Student: The target is a phasin domain-containing protein from Gammaproteobacteria, and the binder is a small helical protein. Every structure and outcome we discuss is computed; no binding has been measured.
Target sequence: MENQIIDQLTAATSKSYETMKDLGDINTSALRKITDLQFNFITKNVESGIEQANSLNSKKDAKDIFASSAEFVSDYNEKIIDFTSQTVEILNQSRDEATSLFEKAIATKAAPAKKPAKAKAKTAKPAARKAARKAA
Starting binder sequence: NKLTPAERSFAEDVIDRLEASGVRSKEGKKVIELFKKAVEKDDSDDFKKAKDALIEAARDDPSLRSVLAGGPQSLLQDIQEKAFESLRKKNN

Backbone model:
């Protein structure tokens, strides 16, 4: 009996440590991916901006300058949207990995169904109506 | 090859921002000197080397990355200002 308790505490401690390590790895990977994405976005747009400015120097008509500039701004906004979308995708993937890992780590107690709102009421919007009083 | 007006403007802007930010790192000072060399020699190849050095250094240096991150917005403003200035001269 005493040995079973010690074995259970040892296993729980070891699993908790592994879970924390794996969460750290997920976070570090996500930060690295976003940093690389940001750096690539910045460097590409610096190069594109220089090329655009050089192209404008060969144009003499203000109408041509405005038309070319408007197209460049439109293309730049599209790149911002792409960058933002890719960043969100990385964050969502990292969140999904962390959620899966956390759910596995608490599997023995995961269905408290009654326990605290799963460590948090993070997504308030969808829970707004249903948070209603299921617990009541 | 000579600096284009765009390359000269970018180089001078980077030099000004790095000096204004008070950068003290060896990498930041090297980047300043490379851009100053490119401007002084009016050499587009030296400009490209300076740009690549800034990009490389900015990968691991947050203060240089901050200067580089302002580049796209600064270039957009410069493009729009040139278009506006052209209209002002045409109307004058």
């Amino acid at each position: 009996m005493e040995n079973q308790i010690i074995d259970q505490l040892t296993a729980a401690t070891s699993k908790s440590y592994e879970t924390m390590k794996d969460l750290g790895d997920i976070n570090t990977s996500a930060l690295r991916k976003i940093t690389d994405l940001q750096f690539n976005f910045i460097t590409k747009n610096v190069e594109s901006g220089i090329e655009q400015a050089n192209s404008l120097n060969s144009k003499k008509d203000a109408k041509d300058i405005f038309a070319s500039s408007a197209e460049f701004v439109s293309d730049y906004n599209e790149k911002i949207i792409d960058f933002t979308s890719q960043t969100v995708e990385i964050l969502n993937q990292s969140r999904d990995e962390a959620t899966s890992l956390f759910e596995k780590a608490i599997a023995t107690k995961a269905a408290p169904a009654k326990k605290p709102a799963k460590a948090k009421a993070k997504t308030a919007k969808p829970a707004a109506r249903k948070a209603a009083r299921k617990a009541a | 090859n000579k600096l284009t007006p765009a390359e000269r403007s970018f180089a001078e802007d980077v030099i000004d921002r790095l000096e204004a930010s008070g950068v003290r790192s060896k990498e930041g000072k090297k980047v300043i000197e490379l851009f100053k060399k490119a401007v002084e020699k009016d050499d587009s190849d030296d400009f490209k080397k300076a740009k690549d050095a800034l990009i490389e250094a900015a990968r691991d240096d947050p203060s240089l990355r901050s200067v580089l991150a302002g580049g796209p917005q600064s270039l957009l403003q410069d493009i729009q200002e040139k278009a506006f200035e052209s209209l002002r001269k045409k109307n004058n």
In trial 1, the substitution is L to V at position 76, in the binder's helix 4. How would you describe its impact on binding?

Tutor: Positive, most likely: the model predicts a plain gain, so V76 is carried forward. The binder's L76 lies against F72 and Y76 of the target, while V76 keeps only Y76. Valine is smaller but still greasy, so it suits an aromatic neighbor. The contacts alone don't explain why less contact should score better.

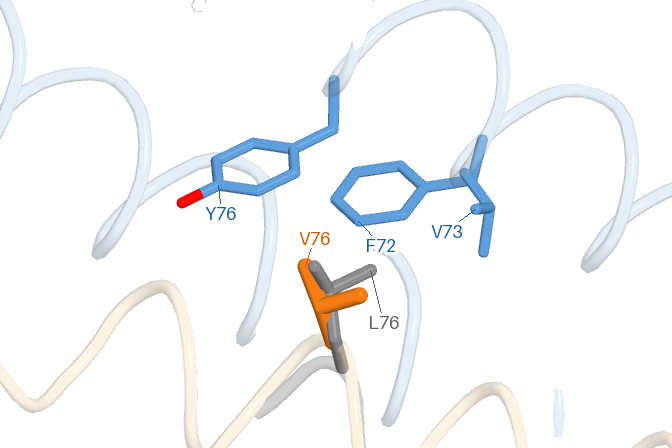
Close-up of L76V, with the old side chain in gray, the new one in orange and target residues F72, V73 and Y76 in blue. These views use one predicted model apiece and draw its polar contacts as dashes; some don't hold up in repeat predictions, and the text doesn't count them.

Student: Trial 2 changes K to G at position 51, in helix 3. Would this variant be preferred over the best design so far?

Tutor: No, the best design so far is predicted to bind far better, and it stays. K51 packs on the target's E47 and forms a salt bridge with it. With G51 the model finds no confident placement for the binder. A likely reason is that glycine has no side chain, so the positive charge that answers E47 is gone.

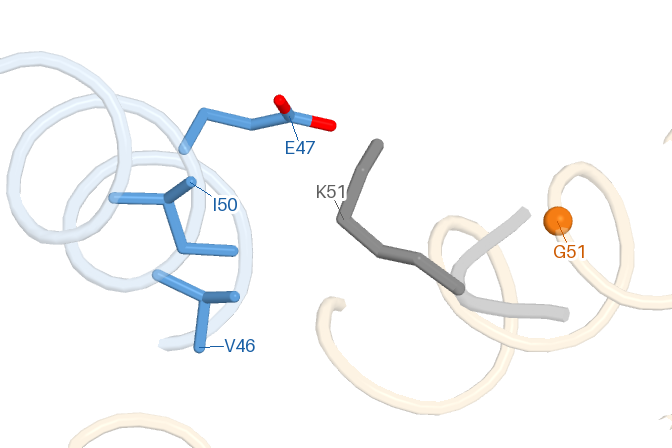
Close-up of K51G, with the variant laid onto the earlier design's pose, near target residues V46, E47 and I50.

Student: Trial 3 is Q to I at position 73, in helix 4. True or false: it would outperform the best design so far?

Tutor: False; it is predicted to underperform plainly, so Q73 is kept. Q73 only grazes the target's Y76, whereas I73 packs against it. Nearby, though, the binder's P72 loses I42 and Y76, and L75 loses V46. R65 and F10 pick up contacts, but perhaps not enough to compensate. One new greasy contact can cost its neighbors theirs.

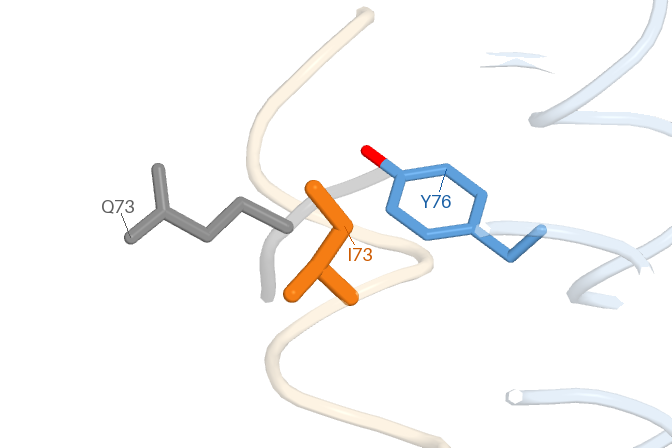
Close-up of Q73I beside target residue Y76.

Student: Trial 4 stays at that position, with Q to P. Claim: this variant is a better binder than the best design so far. Agree or disagree?

Tutor: Disagree; the prediction is much worse binding, and Q73 remains. Q73 had little contact to lose, yet with P73 the model no longer settles on a trustworthy pose. Proline tends to disrupt a helix when placed within it, so the damage is probably to helix 4 itself rather than to one contact.

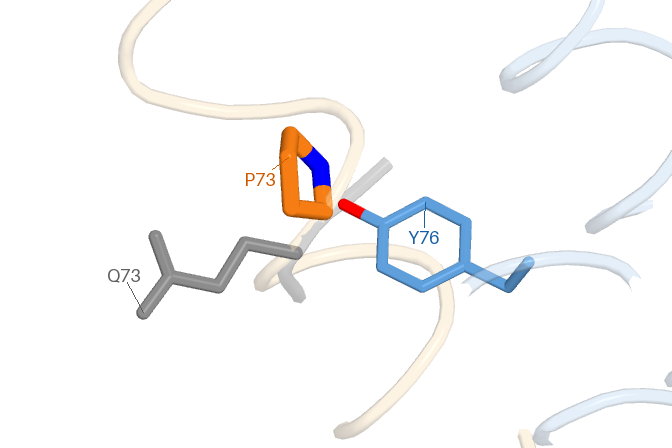
Close-up of Q73P beside target residue Y76.

Student: Trial 5 puts F in place of P at position 72, near the start of helix 4. What outcome for binding would you anticipate?

Tutor: A decline, and a plain one by prediction, so P72 stays. P72 touches the target's I42, N45, V46 and Y76. F72 keeps all but I42, while V76 loses Y76 and L75 loses V46. The larger aromatic ring may be crowding its neighbors, though R65 and L68 do gain contacts.

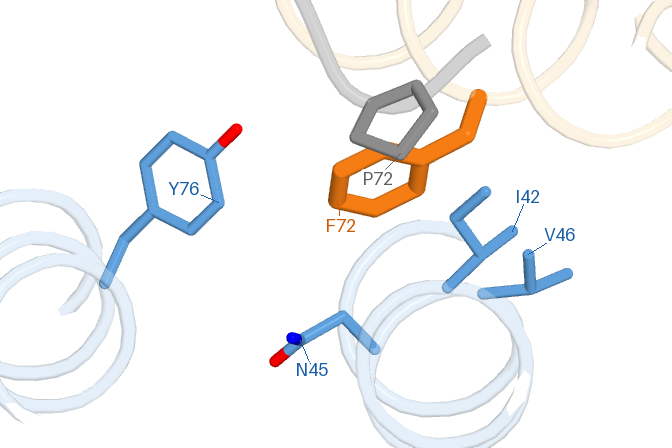
Close-up of P72F near target residues I42, N45, V46 and Y76.

Student: Trial 6 combines three substitutions in helix 4: R to F at position 65, V to I at 67 and V to L at 76. How would you describe their impact on binding?

Tutor: Negative, most likely, and strongly so; the best design so far is unchanged. R65 skims T35, Q38, F39 and I42, V67 has no steady contact, and V76 packs on Y76. The combined variant gives no dependable pose. Adding greasy bulk may be at fault, but the trial can't say which substitution matters most.

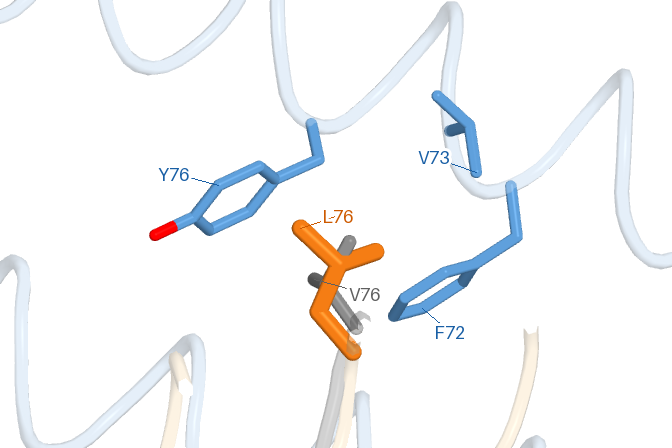
Close-up of V76L near target residues F72, V73 and Y76.

Student: Trial 7 takes A to L at position 6 in helix 1, plus D to Q at 52 and I to K at 55, both in helix 3. Would that variant be preferred over the best design so far?

Tutor: No, the best design so far is predicted to bind far better and is retained. A6 packs on the target's A53 and I55 on T43, while D52 sits near E47, a like charge. Removing that negative charge looks sensible, yet the trio has no confident pose. A charged lysine replacing greasy I55 is one plausible cause, but the three aren't separated.

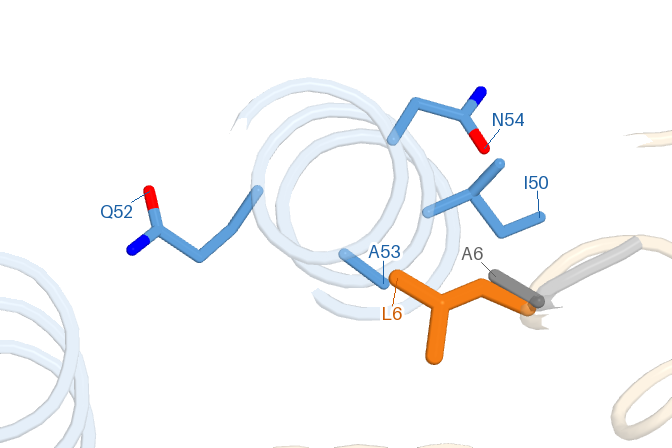
Close-up of A6L, with the variant laid onto the earlier design's pose, near target residues I50, Q52, A53 and N54.

Student: Trial 8 pairs Q to E at position 73 with A to F at position 83, both in helix 4. True or false: it would outperform the best design so far?

Tutor: False; it is predicted to do plainly worse, and neither change is kept. F83 holds A83's contact with the target's F66 and adds S69. E73 has no steady contact, P72 loses Y76, and Q80 loses V73. The new bulk or the new charge may disturb the neighbors; the pair can't tell us which.

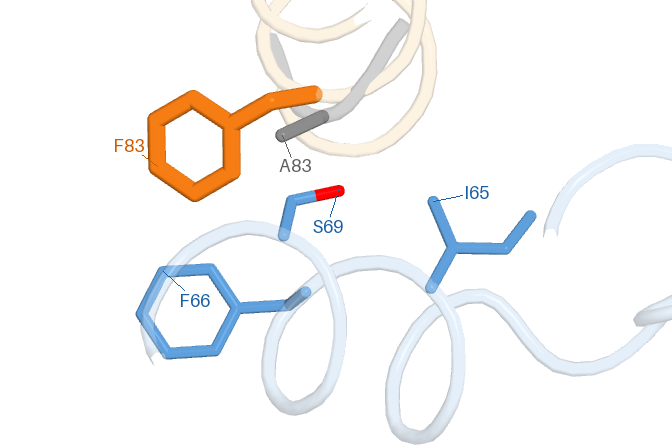
Close-up of A83F near target residues I65, F66 and S69.

Student: Trial 9 has F to L at position 10 in helix 1, with A to L at 69 and P to A at 72 in helix 4. Claim: this variant is a better binder than the best design so far. Agree or disagree?

Tutor: Disagree; it's predicted to be about equal, so the best design so far stays as it was. L10 meets the target's I50 where F10 met V46, and L69 still packs on I42. A72 keeps N45 and V46 but drops I42 and Y76. Meanwhile R65 gains F39 and a hydrogen bond to Q38. These gains and losses may roughly cancel.

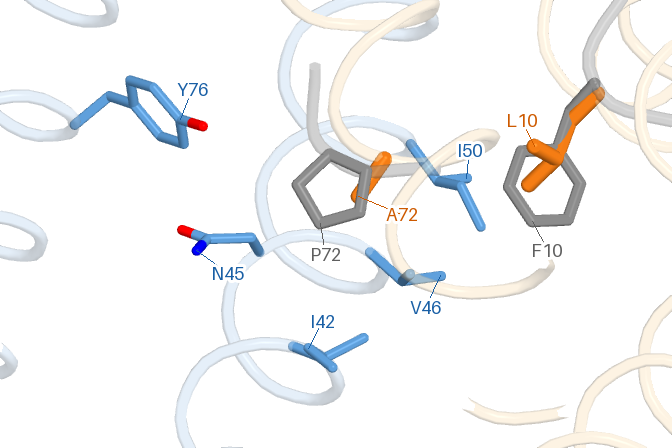
Close-up of P72A and F10L near target residues I42, N45, V46, I50 and Y76.

Student: Trial 10 changes I to L at position 32 in helix 2 and K to I at position 82 in helix 4. What outcome for binding would you anticipate?

Tutor: An improvement, predicted to be a plain one, so L32 and I82 are both carried forward. Position 32 has no steady target contact before or after. K82 and I82 both pack on the target's L56, and I79 gains G49. A greasy isoleucine should suit leucine better than a charged lysine does, but the two substitutions were not tested apart.

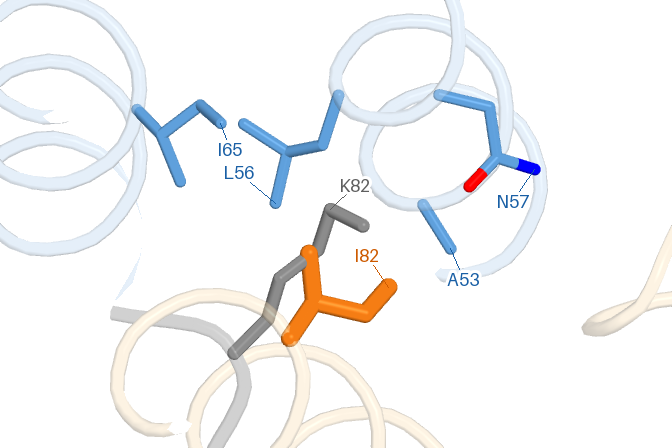
Close-up of K82I near target residues A53, L56, N57 and I65.

Student: Trial 11 brings E to L at position 7 in helix 1, with A to Y at 69 and A to L at 83 in helix 4. How would you describe their impact on binding?

Tutor: Negative, most likely, and by a wide margin; none is kept. E7 only brushes I50 and N54, A69 packs on I42, and A83 on F66. With all three changed, the predicted pose is no longer reliable. Two small alanines at the interface become much larger, which may be hard to fit, but no single substitution can be blamed.

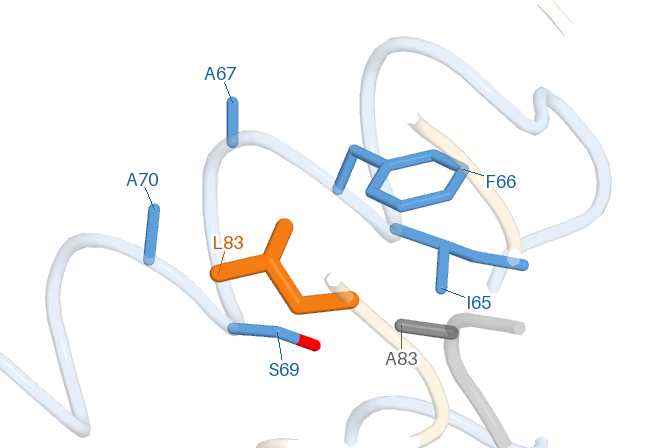
Close-up of A83L, with the variant laid onto the earlier design's pose, near target residues I65, F66, A67, S69 and A70.

Student: Trial 12 is L to F at position 75, in helix 4. Would it be preferred over the best design so far?

Tutor: No, the best design so far is predicted to bind plainly better, and L75 stays. L75 packs on the target's V46, G49 and I50. F75 loses all three and merely grazes N45, while I79 gives up G49 and A53. The ring is probably too bulky for the place leucine fills.

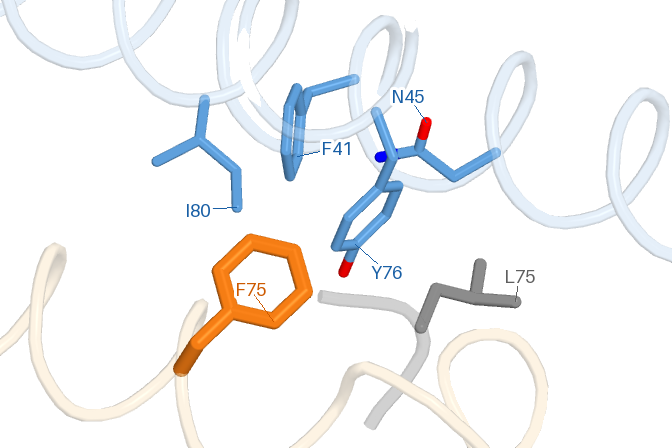
Close-up of L75F, with the old binder laid onto the new pose, near target residues F41, N45, Y76 and I80.

Student: Trial 13 makes three changes in helix 4: P to Q at position 72, D to Y at 78 and A to M at 83. True or false: it would outperform the best design so far?

Tutor: True; it is predicted to be plainly better, and all three are carried forward. Q72 keeps P72's contacts with I42, N45, V46 and Y76 and adds a hydrogen bond to Y76. Y78 packs on A53, where D78 had no steady contact. M83 keeps F66 and adds S69 and A70. The extra contacts plausibly help, but credit belongs to the trio.

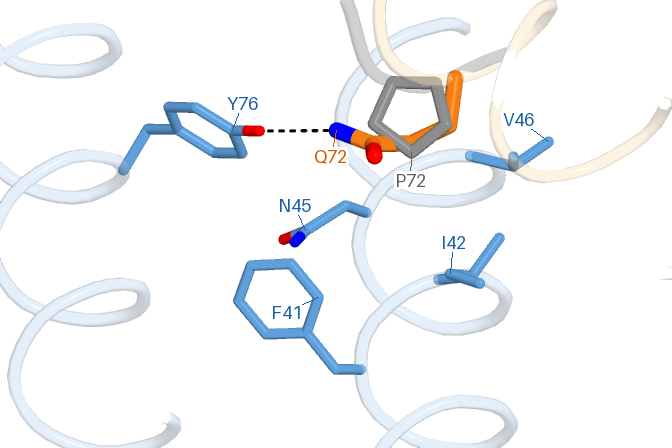
Close-up of P72Q near target residues F41, I42, N45, V46 and Y76.

Student: Trial 14 takes Q to F at position 72, S to P at 74 and M to A at 83, all in helix 4. Claim: this variant is a better binder than the best design so far. Agree or disagree?

Tutor: Disagree; it is predicted to bind plainly worse, so Q72, S74 and M83 remain. F72 gains the target's F72 but loses I42 and the hydrogen bond to Y76. A83 only skims I65 and F66, and position 74 has no steady contact either way. Lost polar and greasy contacts may both contribute, in shares the trial leaves open.

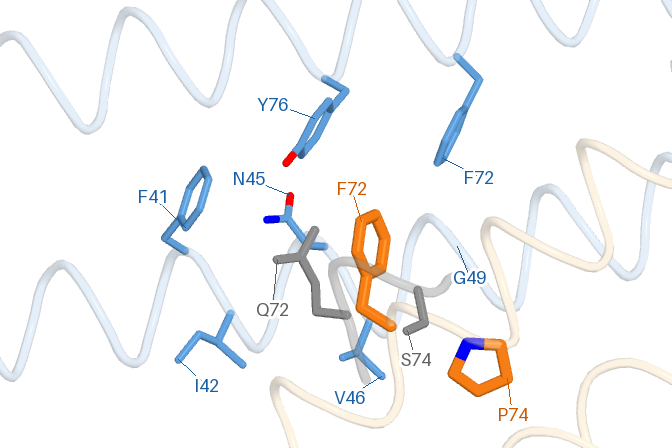
Close-up of Q72F and S74P near target residues F41, I42, N45, V46, G49, F72 and Y76.

Student: Trial 15 is Q to R at position 72 alone. What outcome for binding would you anticipate?

Tutor: A decline, and a large one by prediction; Q72 stays. R72 still packs on I42, N45 and V46, but it loses Y76 altogether, hydrogen bond included. V76 also loses Y76, A69 loses I42, and M83 loses F66. A likely reason is that arginine's charge is poorly suited to such a greasy setting, where neutral glutamine is tolerated.

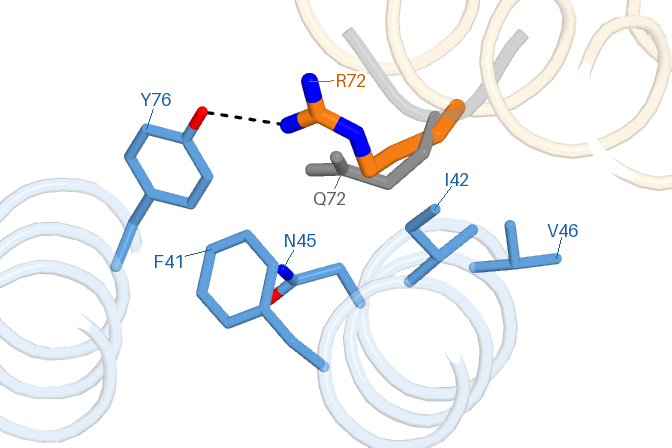
Close-up of Q72R near target residues F41, I42, N45, V46 and Y76.

Student: Trial 16 combines R to Q at position 65, A to V at 69 and V to T at 76, all in helix 4. How would you describe their impact on binding?

Tutor: Negative, most likely, and severely so; the best design so far holds. Q65 still packs on F39 and V69 on I42, but T76 has no steady contact where V76 met Y76. Q72 also loses I42 and its hydrogen bond to Y76. Threonine's added polarity may weaken the greasy contact, though the other two changes could matter as well.

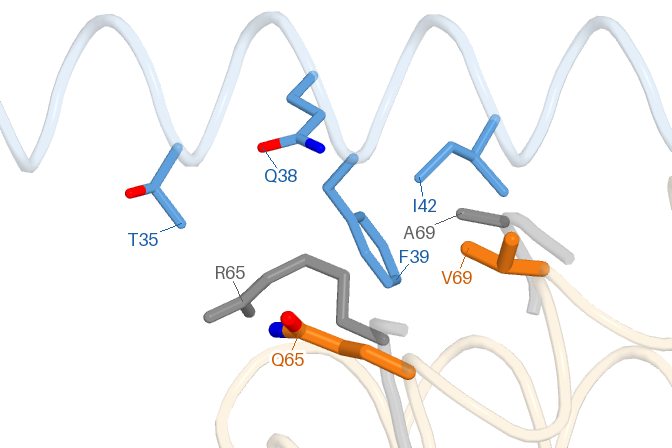
Close-up of R65Q and A69V near target residues T35, Q38, F39 and I42.

Student: Trial 17 has L to F at position 68, I to R at 79 and Q to M at 80, all in helix 4. Would it be preferred over the best design so far?

Tutor: No, the best design so far is predicted to bind far better. F68 adds F39 and T43 to I42 and V46. I79 packs on G49, Q52, A53, L56, S69 and F72; R79 hydrogen-bonds to the backbone of G49 but loses S69 and F72. M80 makes no steady contact. Putting a charge in that greasy pocket is the likeliest problem, though it wasn't tested alone.

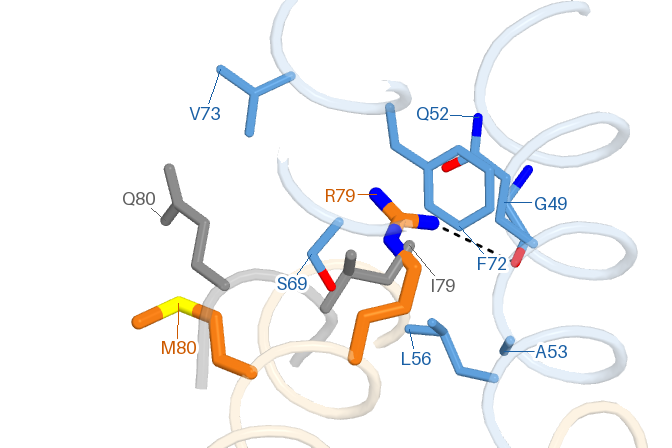
Close-up of I79R and Q80M near target residues G49, Q52, A53, L56, S69, F72 and V73.

Student: Which design finishes as the best, and how does it differ from the start?

Tutor: The one from trial 13. It carries L76V, I32L, K82I, P72Q, D78Y and A83M, and is predicted to bind far better than the starting design.
Final binder sequence: NKLTPAERSFAEDVIDRLEASGVRSKEGKKVLELFKKAVEKDDSDDFKKAKDALIEAARDDPSLRSVLAGGQQSLVQYIQEIMFESLRKKNN

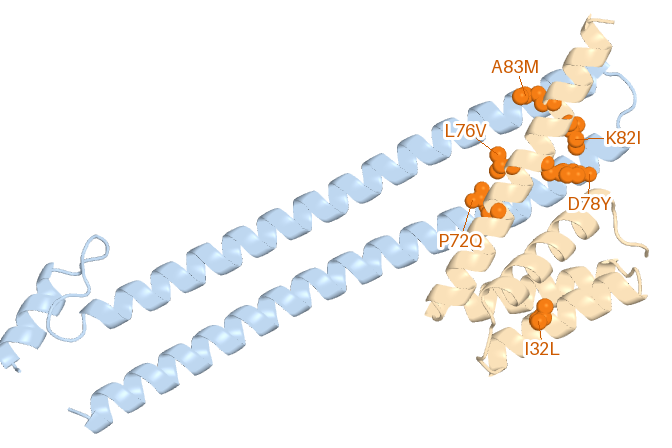
The whole final complex, with the target in pale blue, the binder in pale orange and the side chains that differ from the start as orange spheres.

Student: So what does this target want from a binder?

Tutor: The predictions favor a mostly greasy helix 4, fitted closely to the target's helices. Leucine at 75 suits V46, G49 and I50, and phenylalanine there fares worse. Isoleucine at 79 fills a pocket lined by A53, L56 and F72; arginine did badly there, though in company. Valine at 76 suits Y76: it beats leucine in a direct test, while threonine appeared only in a losing trio.

At position 72, the predictions favor a neutral side chain that can hydrogen-bond near Y76. Glutamine arrived in a winning trio, arginine alone is much worse, and phenylalanine lost both alone and in company. At 83, methionine's reach over F66, S69 and A70 looks useful, while phenylalanine and leucine came only in losing groups. At 73, keep glutamine: isoleucine and proline each lose alone.

On helix 3, keep lysine at 51 to pair with E47, and preferably a greasy residue at 55 near F39 and T43, though that second point rests on a combined trial. Above all, avoid proline within helix 4, charges in greasy pockets, and the assumption that a bigger side chain or an extra contact means better predicted binding.